Side-chain replacements in a minibinder against ribonuclease H

The starting design is a helical minibinder of 71 residues that rests its second and third helices against a ribonuclease H from Chloroflexota, possibly one domain of a larger protein. All structures and effects on binding described here come from prediction, and none from laboratory measurement.

Target sequence: MPRLYLRASCKGNPGPGGWGVVLEEGDDTEQASGSEPQTTNNRMEITAAIEGLLLLPPGSEVQIFTTSDYVYQGITQWIRNWRKRNWMKKGGEKPVANADLWQALDKLADNYTIRWINAKGRDLTGLEEAGKLAANAIQVV

Starting design: QEESSEEELIRAFRLFRRVFPAAKKGKISKSSINELRKLLIELLRNGDGVSSDVIREFLRLYWEFRKARKQ

Structure prediction before any mutation:
Amino acid sequence: MPRLYLRASCKGNPGPGGWGVVLEEGDDTEQASGSEPQTTNNRMEITAAIEGLLLLPPGSEVQIFTTSDYVYQGITQWIRNWRKRNWMKKGGEKPVANADLWQALDKLADNYTIRWINAKGRDLTGLEEAGKLAANAIQVV
Amino acid sequence: QEESSEEELIRAFRLFRRVFPAAKKGKISKSSINELRKLLIELLRNGDGVSSDVIREFLRLYWEFRKARKQ
């Protein structure tokens, strides 16, 4: 089963941010990274999940390792209610935070079989490499 | 005046279909694949009213282009 490692970094809130992903499948690895000049850490964490899944063919089964409680709880717990409320906060006046990225991730993830793993605090080589990619992607003056 | 998510998706689908024959001839560039990926992500983000079937077809075409370029 392919393993996908996700990391994000952000200098400031908001500020320059980066995402990094490492896909491991047997002995093969694939990496990707990117940056945004004005973003938040939470937005980069969701972006890493989206970009990482695009490294895989649709229909794939994958283990996804994240260090983000925000992403893990969002995709495993909160998303069910967000769908029911059409991505609106309780009370119906405003979209949930980062609804644009959450809707994108939800639509994309439906095309895969995903085992989400909260790897916060674990010392995994794939997470270390993804973290370096995320940090190195940030373009600072 | 912003284009609707459905109109953006139709334009993206037509772009993919135009590029696909060149990809089979080994002529699609890495920058063109990156442009198609970014367009796919923007459609996913703006995809209010975009059906799951359309997203799935777009994703399938994107992956076929990636595969064709690597071969």

From binder helix 2, Ile41 lies against the target's Ile50, Glu51 and Leu54, and Leu44 against its Ala104 and Leu108. The binder's Arg37 and Arg45 form salt bridges with the target's Glu51 and Asp100, respectively. From helix 3, Leu59 meets the target's Pro58, Leu108, Asn111 and Tyr112, Tyr62 meets its Leu54, and Trp63 covers its stretch from Leu55 to Pro58. The binder's Arg56 pairs with the target's Asp110, while Arg66 and Lys70 both reach the target's Glu30.

Each round makes replacements in the best binder so far, called the parent sequence, and is judged against it.

Round 1. Ser52Asp + Trp63Tyr, both in helix 3, is predicted to bind more tightly and becomes the parent sequence. The smaller ring of Tyr63 keeps the target's Leu55, Leu56 and Pro57 but gives up Pro58, which the binder's Arg56 now touches. Ser52 had no stable partner, and Asp52 sits near the target's Asp110, a pairing of like charges that would not ordinarily help. Tyrosine may suit this shallow-looking loop surface better than tryptophan, but the gain cannot be assigned to either replacement.

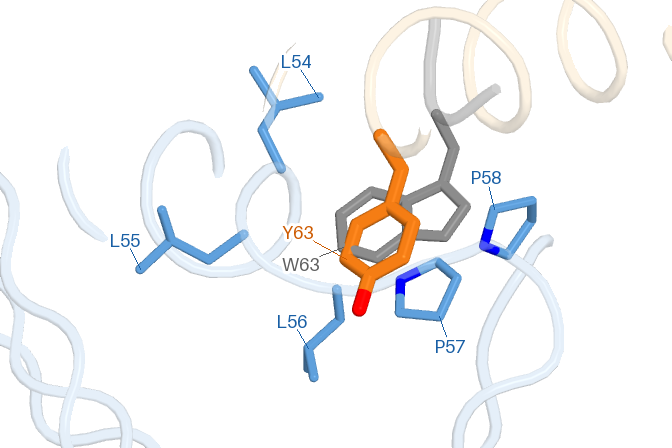
Trp63Tyr beside target residues Leu54 to Pro58, with the old side chain in gray, the new one in orange and the target's residues in blue. The close-ups each come from a single predicted structure, whose polar contacts are dashed; the text follows the consensus of the predictions, so the two can differ.

Round 2. With Leu40Ala + Lys67Ile, the modelled interface deteriorates, and the parent sequence stays. Leu40, in helix 2, only grazed the target's Leu54, and alanine does not reach it. In helix 3, uncharged isoleucine cannot keep the salt bridge that Lys67 made with the target's Glu30. The binder's Arg45 and Tyr63 also lose the target's Ala104 and Leu55, respectively, suggesting a small shift in seating that either replacement could cause.

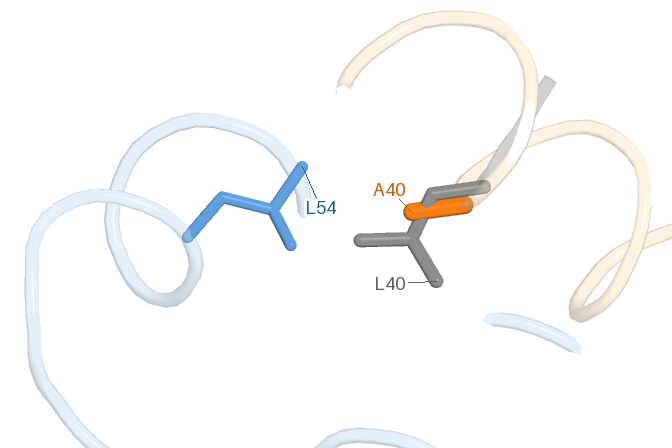
Leu40Ala and the target's Leu54.

Round 3. Arg66Asn is expected to be a weaker binder and is dropped. From helix 3, Arg66 forms a salt bridge with the target's Glu30, hydrogen-bonds to the backbone of its Leu54 and Leu55, and lies along Leu55. Asparagine holds none of these. It is polar, but probably too short to reach the backbone carbonyls, and it has no charge to offer the glutamate.

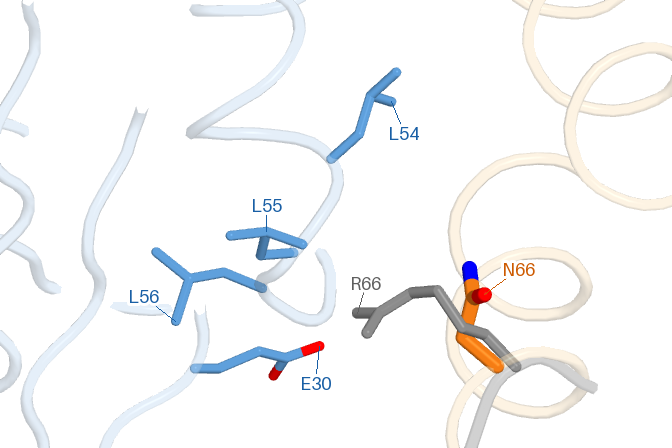
Arg66Asn with the target's Glu30, Leu54, Leu55 and Leu56.

Round 4. Arg60Gln leaves predicted binding about the same, so the parent sequence stands. Both side chains rest on the target's Pro58 from helix 3, which suggests that this contact uses the carbon stem and needs no charge. Elsewhere the binder's Arg37, Arg45 and Tyr63 lose packing against the target's Glu51, Ala104 and Leu55, respectively, at no evident net cost.

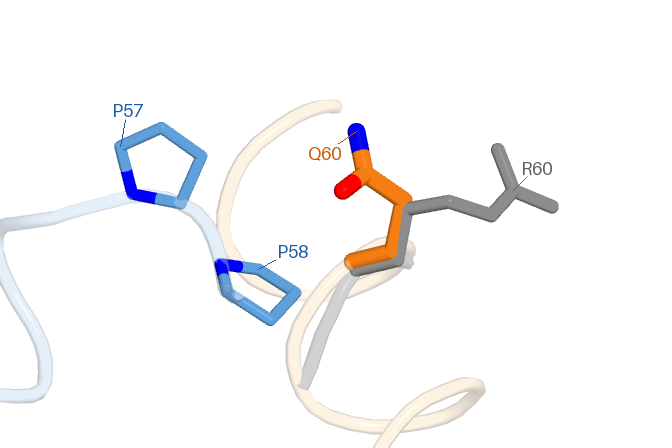
Arg60Gln next to the target's Pro57 and Pro58.

Round 5. Ile41Val + Arg45Tyr + Arg56Ser + Arg66Tyr is predicted to impair binding severely and is discarded. The complex cannot be modelled reliably, so only the old contacts are known. In helix 2, Ile41 touched the target's Leu54 and Arg45 paired with its Asp100. In helix 3, Arg56 hydrogen-bonded to the target's Asn111 and Arg66 held its Glu30 and nearby backbone. Removing long, charged side chains across both helices plausibly takes away too much at once.

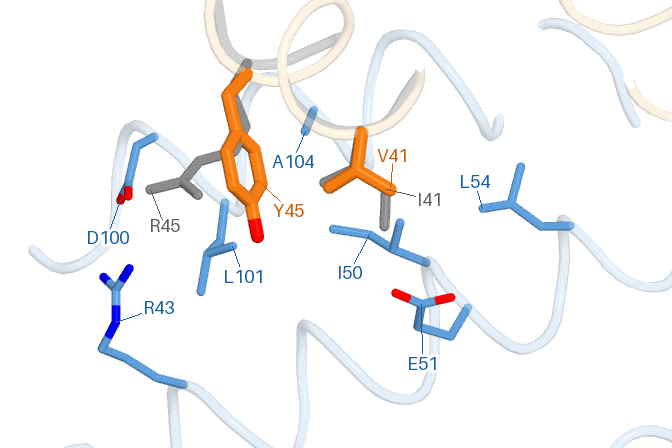
Arg45Tyr and Ile41Val with the target's Arg43, Ile50, Glu51, Leu54, Asp100, Leu101 and Ala104.

Round 6. For Arg56Tyr + Tyr63Asp + Arg66Lys + Lys67Glu, all in helix 3, the modelled interface is about as good as before, and the parent sequence is retained. Tyr56 rests on the target's Pro58 and Asn111 without arginine's hydrogen bond, and Asp63 keeps only Pro57 of the ring's former partners. Lys66 still donates a hydrogen bond to the backbone of the target's Leu54, but neither it nor Glu67 pairs with Glu30. The binder's Arg37 gains contact with the target's Leu54. New packing may offset the losses, though the contacts do not really explain so mild an outcome.

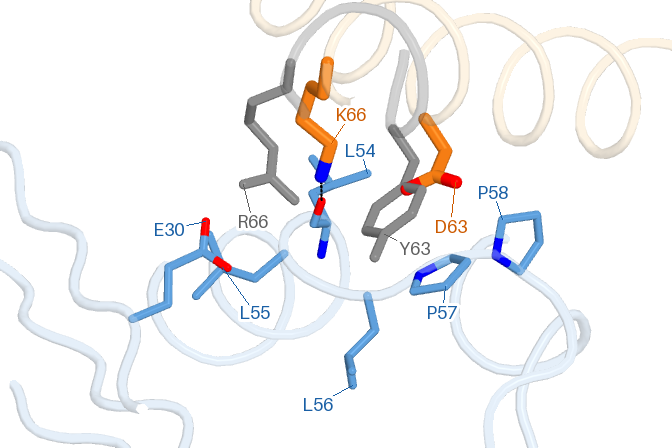
Arg66Lys and Tyr63Asp with the target's Glu30 and Leu54 to Pro58.

Round 7. Leu44Asn + Ile55Thr + Arg60His + Arg66Met is expected to be a far weaker binder and is set aside. No dependable pose emerges. Leu44, in helix 2, lay against the target's Ala104, Lys107 and Leu108, a largely nonpolar patch that should suit asparagine poorly. In helix 3, Ile55 brushed the target's Asn111 and Arg60 touched its Pro58, while methionine cannot reproduce the polar bonds of Arg66. The changes at 44 and 66 are likely suspects, but neither is isolated.

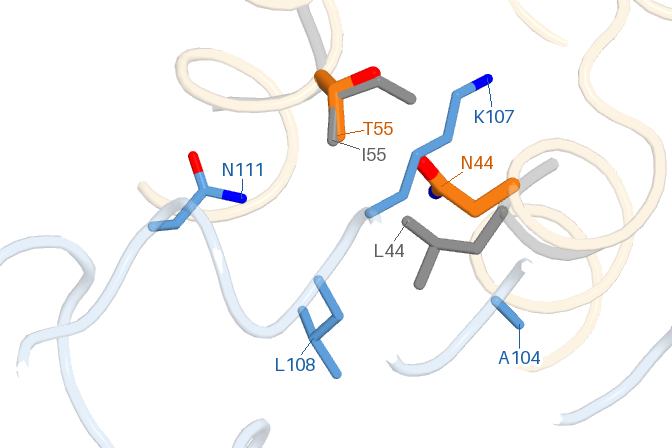
Leu44Asn and Ile55Thr with the target's Ala104, Lys107, Leu108 and Asn111.

Round 8. Tyr63Leu is predicted to bind much more weakly and is not kept. Leucine touches the same target residues as tyrosine, Leu55, Leu56 and Pro57, but its neighbors in helix 3 fare differently. Arg56 leaves the target's Pro58, and Arg66 loses its packing on the target's Leu55 and its hydrogen bond to the Leu54 backbone. A new salt bridge from the binder's Asp52 to the target's Lys107 does not make up the difference. A branched hydrocarbon here may seat the helix less well than a flat ring.

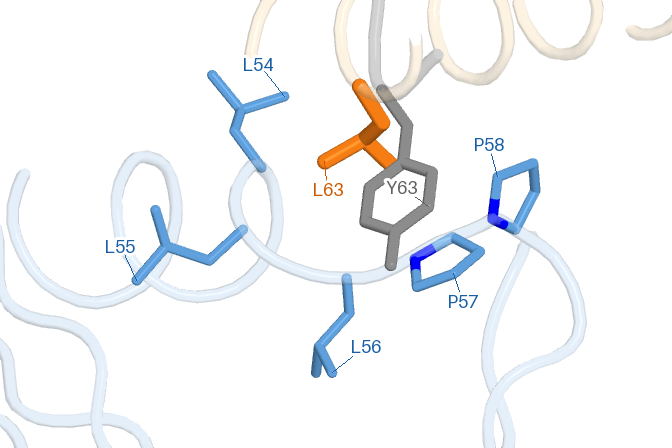
Tyr63Leu against target residues Leu54 to Pro58.

Round 9. Arg37Glu + Tyr62Phe + Tyr63Phe + Lys67Arg is predicted to impair binding, leaving the parent sequence in place. In helix 2, Glu37 touches the target's Leu54 but turns a salt bridge with its Glu51 into a meeting of negative charges, and Arg45 loses the target's Asp100 salt bridge and Ala104 contact. In helix 3, Phe63 preserves tyrosine's contacts, Phe62 only skims the target's Leu54, and Arg67 does not hold its Glu30. The charge reversal is a plausible cause, although the other replacements may contribute.

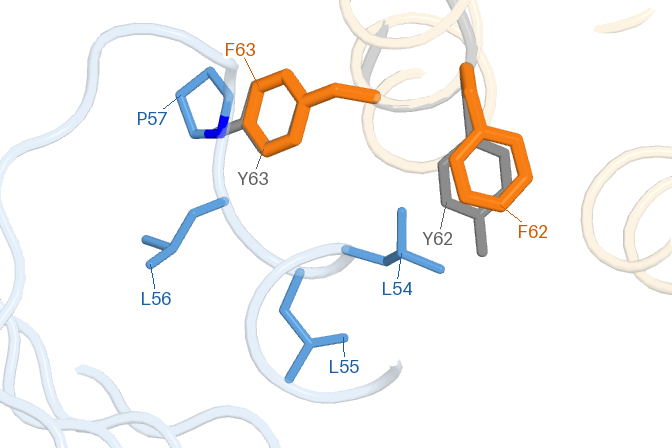
Tyr63Phe and Tyr62Phe with target residues Leu54 to Pro57.

Round 10. Tyr62Glu makes the modelled interface deteriorate and is not carried forward. The ring in helix 3 covered the target's Leu54, whereas glutamate hardly meets it, and a carboxylate is a poor partner for leucine. The binder's Val50 backbone and Asp52 engage the target's Lys107, and Arg37 moves its packing from the target's Glu51 to Leu54. The binder's Leu44 and Arg45 lose the target's Leu108 and Ala104, respectively. The new polar bonds apparently do not repay the lost packing.

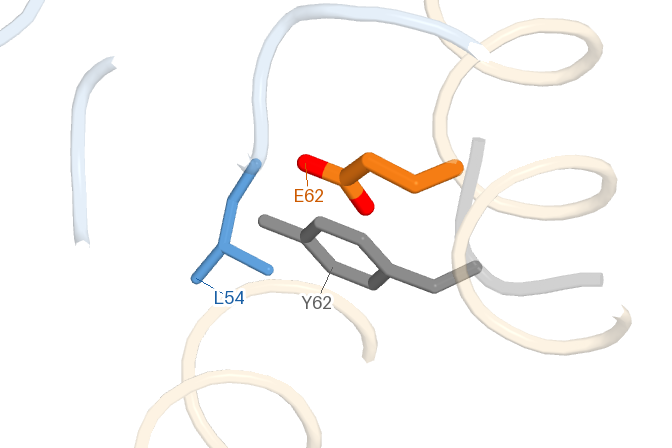
Tyr62Glu and the target's Leu54.

Round 11. Tyr63Ile is predicted to bind more weakly, and tyrosine stays. Isoleucine reaches the same Leu55, Leu56 and Pro57 on the target, so the contacts do not account for the decline. Together with the leucine result, it suggests that hydrophobicity alone is not enough at this helix 3 position.

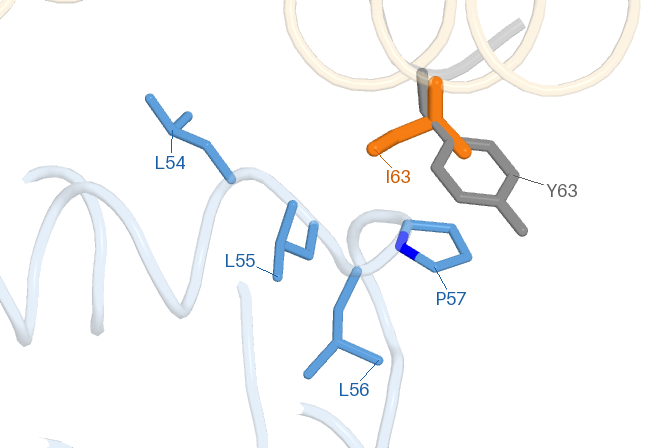
Tyr63Ile against target residues Leu54 to Pro57.

Round 12. Predicted binding is essentially unchanged by Arg69Gln, which is not adopted. Neither side chain, near the end of helix 3, has a lasting contact with the target, so this charge appears dispensable.

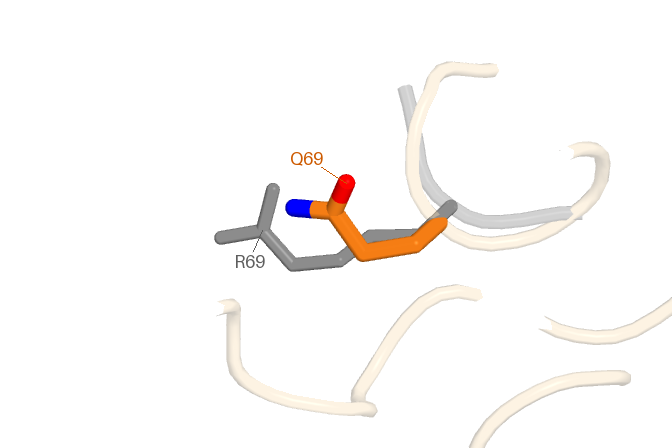
Arg69Gln, with no target residue near enough to be drawn.

Round 13. Ile41Val + Ile55Lys is expected to be a weaker binder, so the parent sequence continues. Valine is a carbon shorter than isoleucine and makes only glancing contact from helix 2 with the target's Glu51 and Leu54, where Ile41 sat against Leu54. In helix 3, Lys55 trades a faint contact with the target's Asn111 for a positive charge near its Lys107, and Arg56 slips off the target's Pro58. Looser packing, repulsion or both could be responsible.

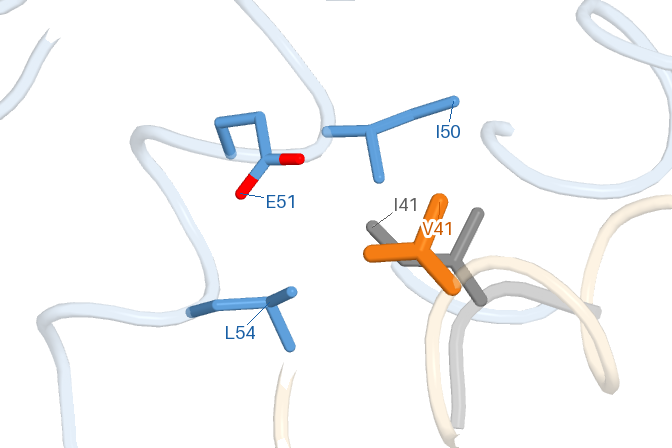
Ile41Val with the target's Ile50, Glu51 and Leu54.

Round 14. The modelled interface deteriorates sharply with Leu44Lys + Arg56Gln + Arg60Leu + Arg66Ala, which is discarded. There is no trustworthy pose to inspect. Lysine would bring a positive charge to the helix 2 position that faced the target's Ala104, Lys107 and Leu108. In helix 3, the arginines that touched the target's Pro58 are both gone, and Ala66 could not reach its Glu30. As in round 7, positions 44 and 66 change together, so their effects cannot be separated.

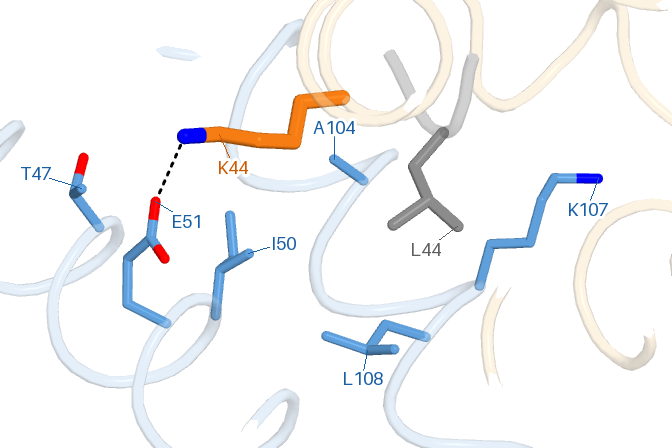
Leu44Lys with the target's Thr47, Ile50, Glu51, Ala104, Lys107 and Leu108.

Round 15. Glu2Asn + Leu15Glu + Arg60Gln + Lys67Gln is predicted to improve binding and becomes the parent sequence. Position 2, in the opening loop, and position 15, in helix 1, have no steady target contact before or after. Gln60 keeps the target's Pro58, Gln67 gives up the salt bridge to its Glu30, and the packing losses of round 4 recur. The contacts do not explain the gain. Since Arg60Gln alone was neutral, the other replacements probably contribute, and the Lys67 salt bridge appears not to be essential.

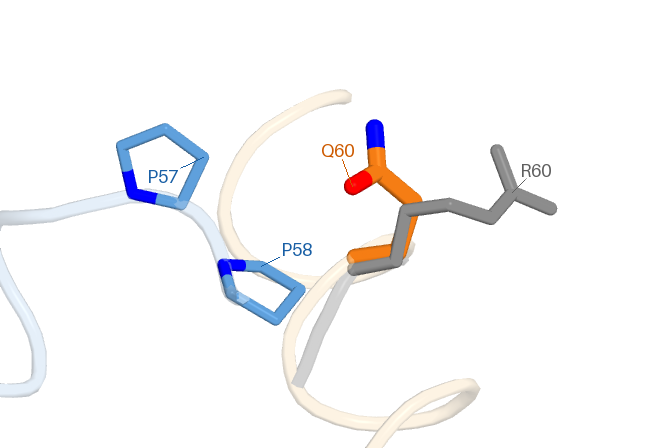
Arg60Gln alongside the target's Pro57 and Pro58.

Round 16. Arg56Ile + Leu59Phe + Tyr63Met + Arg66Met, all along helix 3, is predicted to bind far more weakly and is dropped. The binder finds no reliable placement. In the parent sequence, Arg56 touches the target's Pro58, Leu59 fits among its Pro58, Leu108 and Asn111, and Tyr63 rests on its Pro57. Phenylalanine may crowd the space that leucine fills, while the methionines remove a ring and the polar bonds of Arg66. No single replacement can be blamed.

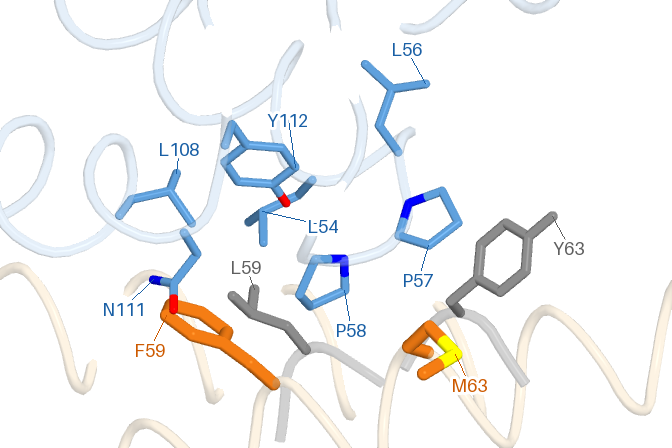
Leu59Phe and Tyr63Met with the target's Leu54, Leu56, Pro57, Pro58, Leu108, Asn111 and Tyr112.

Round 17. With Glu8Ile, the modelled interface improves, and the replacement is kept. Neither residue at this helix 1 position holds a contact with the target. Yet the binder's Arg37, Ile41 and Arg45 gain packing on the target's Glu51, Ile50 and Asp100, respectively, while the backbone of binder Gly47 loses its hydrogen bond to the target's Lys107. The effect is presumably indirect, perhaps a change within the binder that adjusts how helix 2 sits.

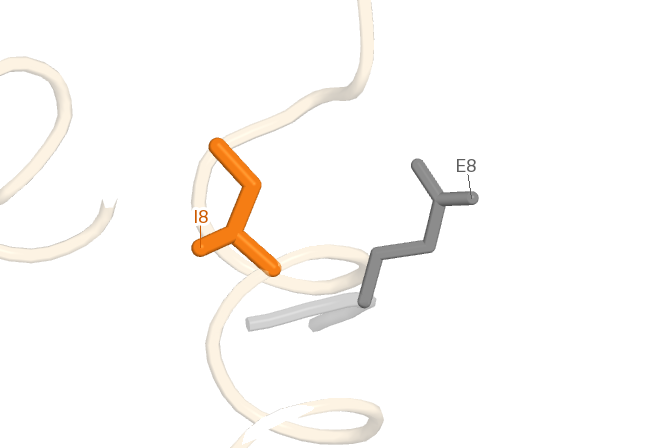
Glu8Ile, with the old binder laid onto the new pose and no target residue close enough to be drawn.

The best design overall comes from round 17 and carries Glu2Asn + Glu8Ile + Leu15Glu + Ser52Asp + Arg60Gln + Trp63Tyr + Lys67Gln. It is predicted to bind much more tightly than the starting design, and its interface is modelled with confidence.

Final design: QNESSEEILIRAFREFRRVFPAAKKGKISKSSINELRKLLIELLRNGDGVSDDVIREFLQLYYEFRQARKQ

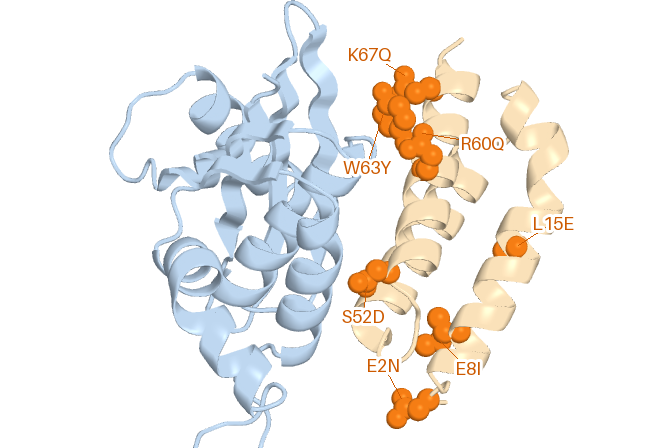
The whole final complex, with the target in pale blue, the binder in pale orange and the side chains that differ from the start as orange spheres.

Against this target, the predictions favor nonpolar packing bordered by long, positively charged side chains. The binder's Ile41 and Tyr62 cover the target's Leu54, while its Leu44 and Leu59 gather around the target's Leu108. Of these, only position 62 is tested alone, and there tyrosine is preferred to glutamate. Binder position 63, over the target's Leu56 and Pro57, does best with tyrosine and poorly with leucine or isoleucine, although aspartate is tolerated in one combination.

At the border, the predictions favor arginine at binder position 66, where it reaches the target's Glu30 and the backbone of Leu55. Lysine is passable alongside other changes, and every variant with an uncharged residue there fares worse. The best design also keeps Arg37, Arg45 and Lys70 opposite the target's Glu51, Asp100 and Glu30, respectively. Binder positions 60, 67 and 69 accept glutamine, and helix 1 can matter without touching the target, as Ile8 suggests. On the evidence of combined replacements, the things to avoid are polar residues at 44, smaller ones at 41, and like charges brought up to the target's Glu51 or Lys107.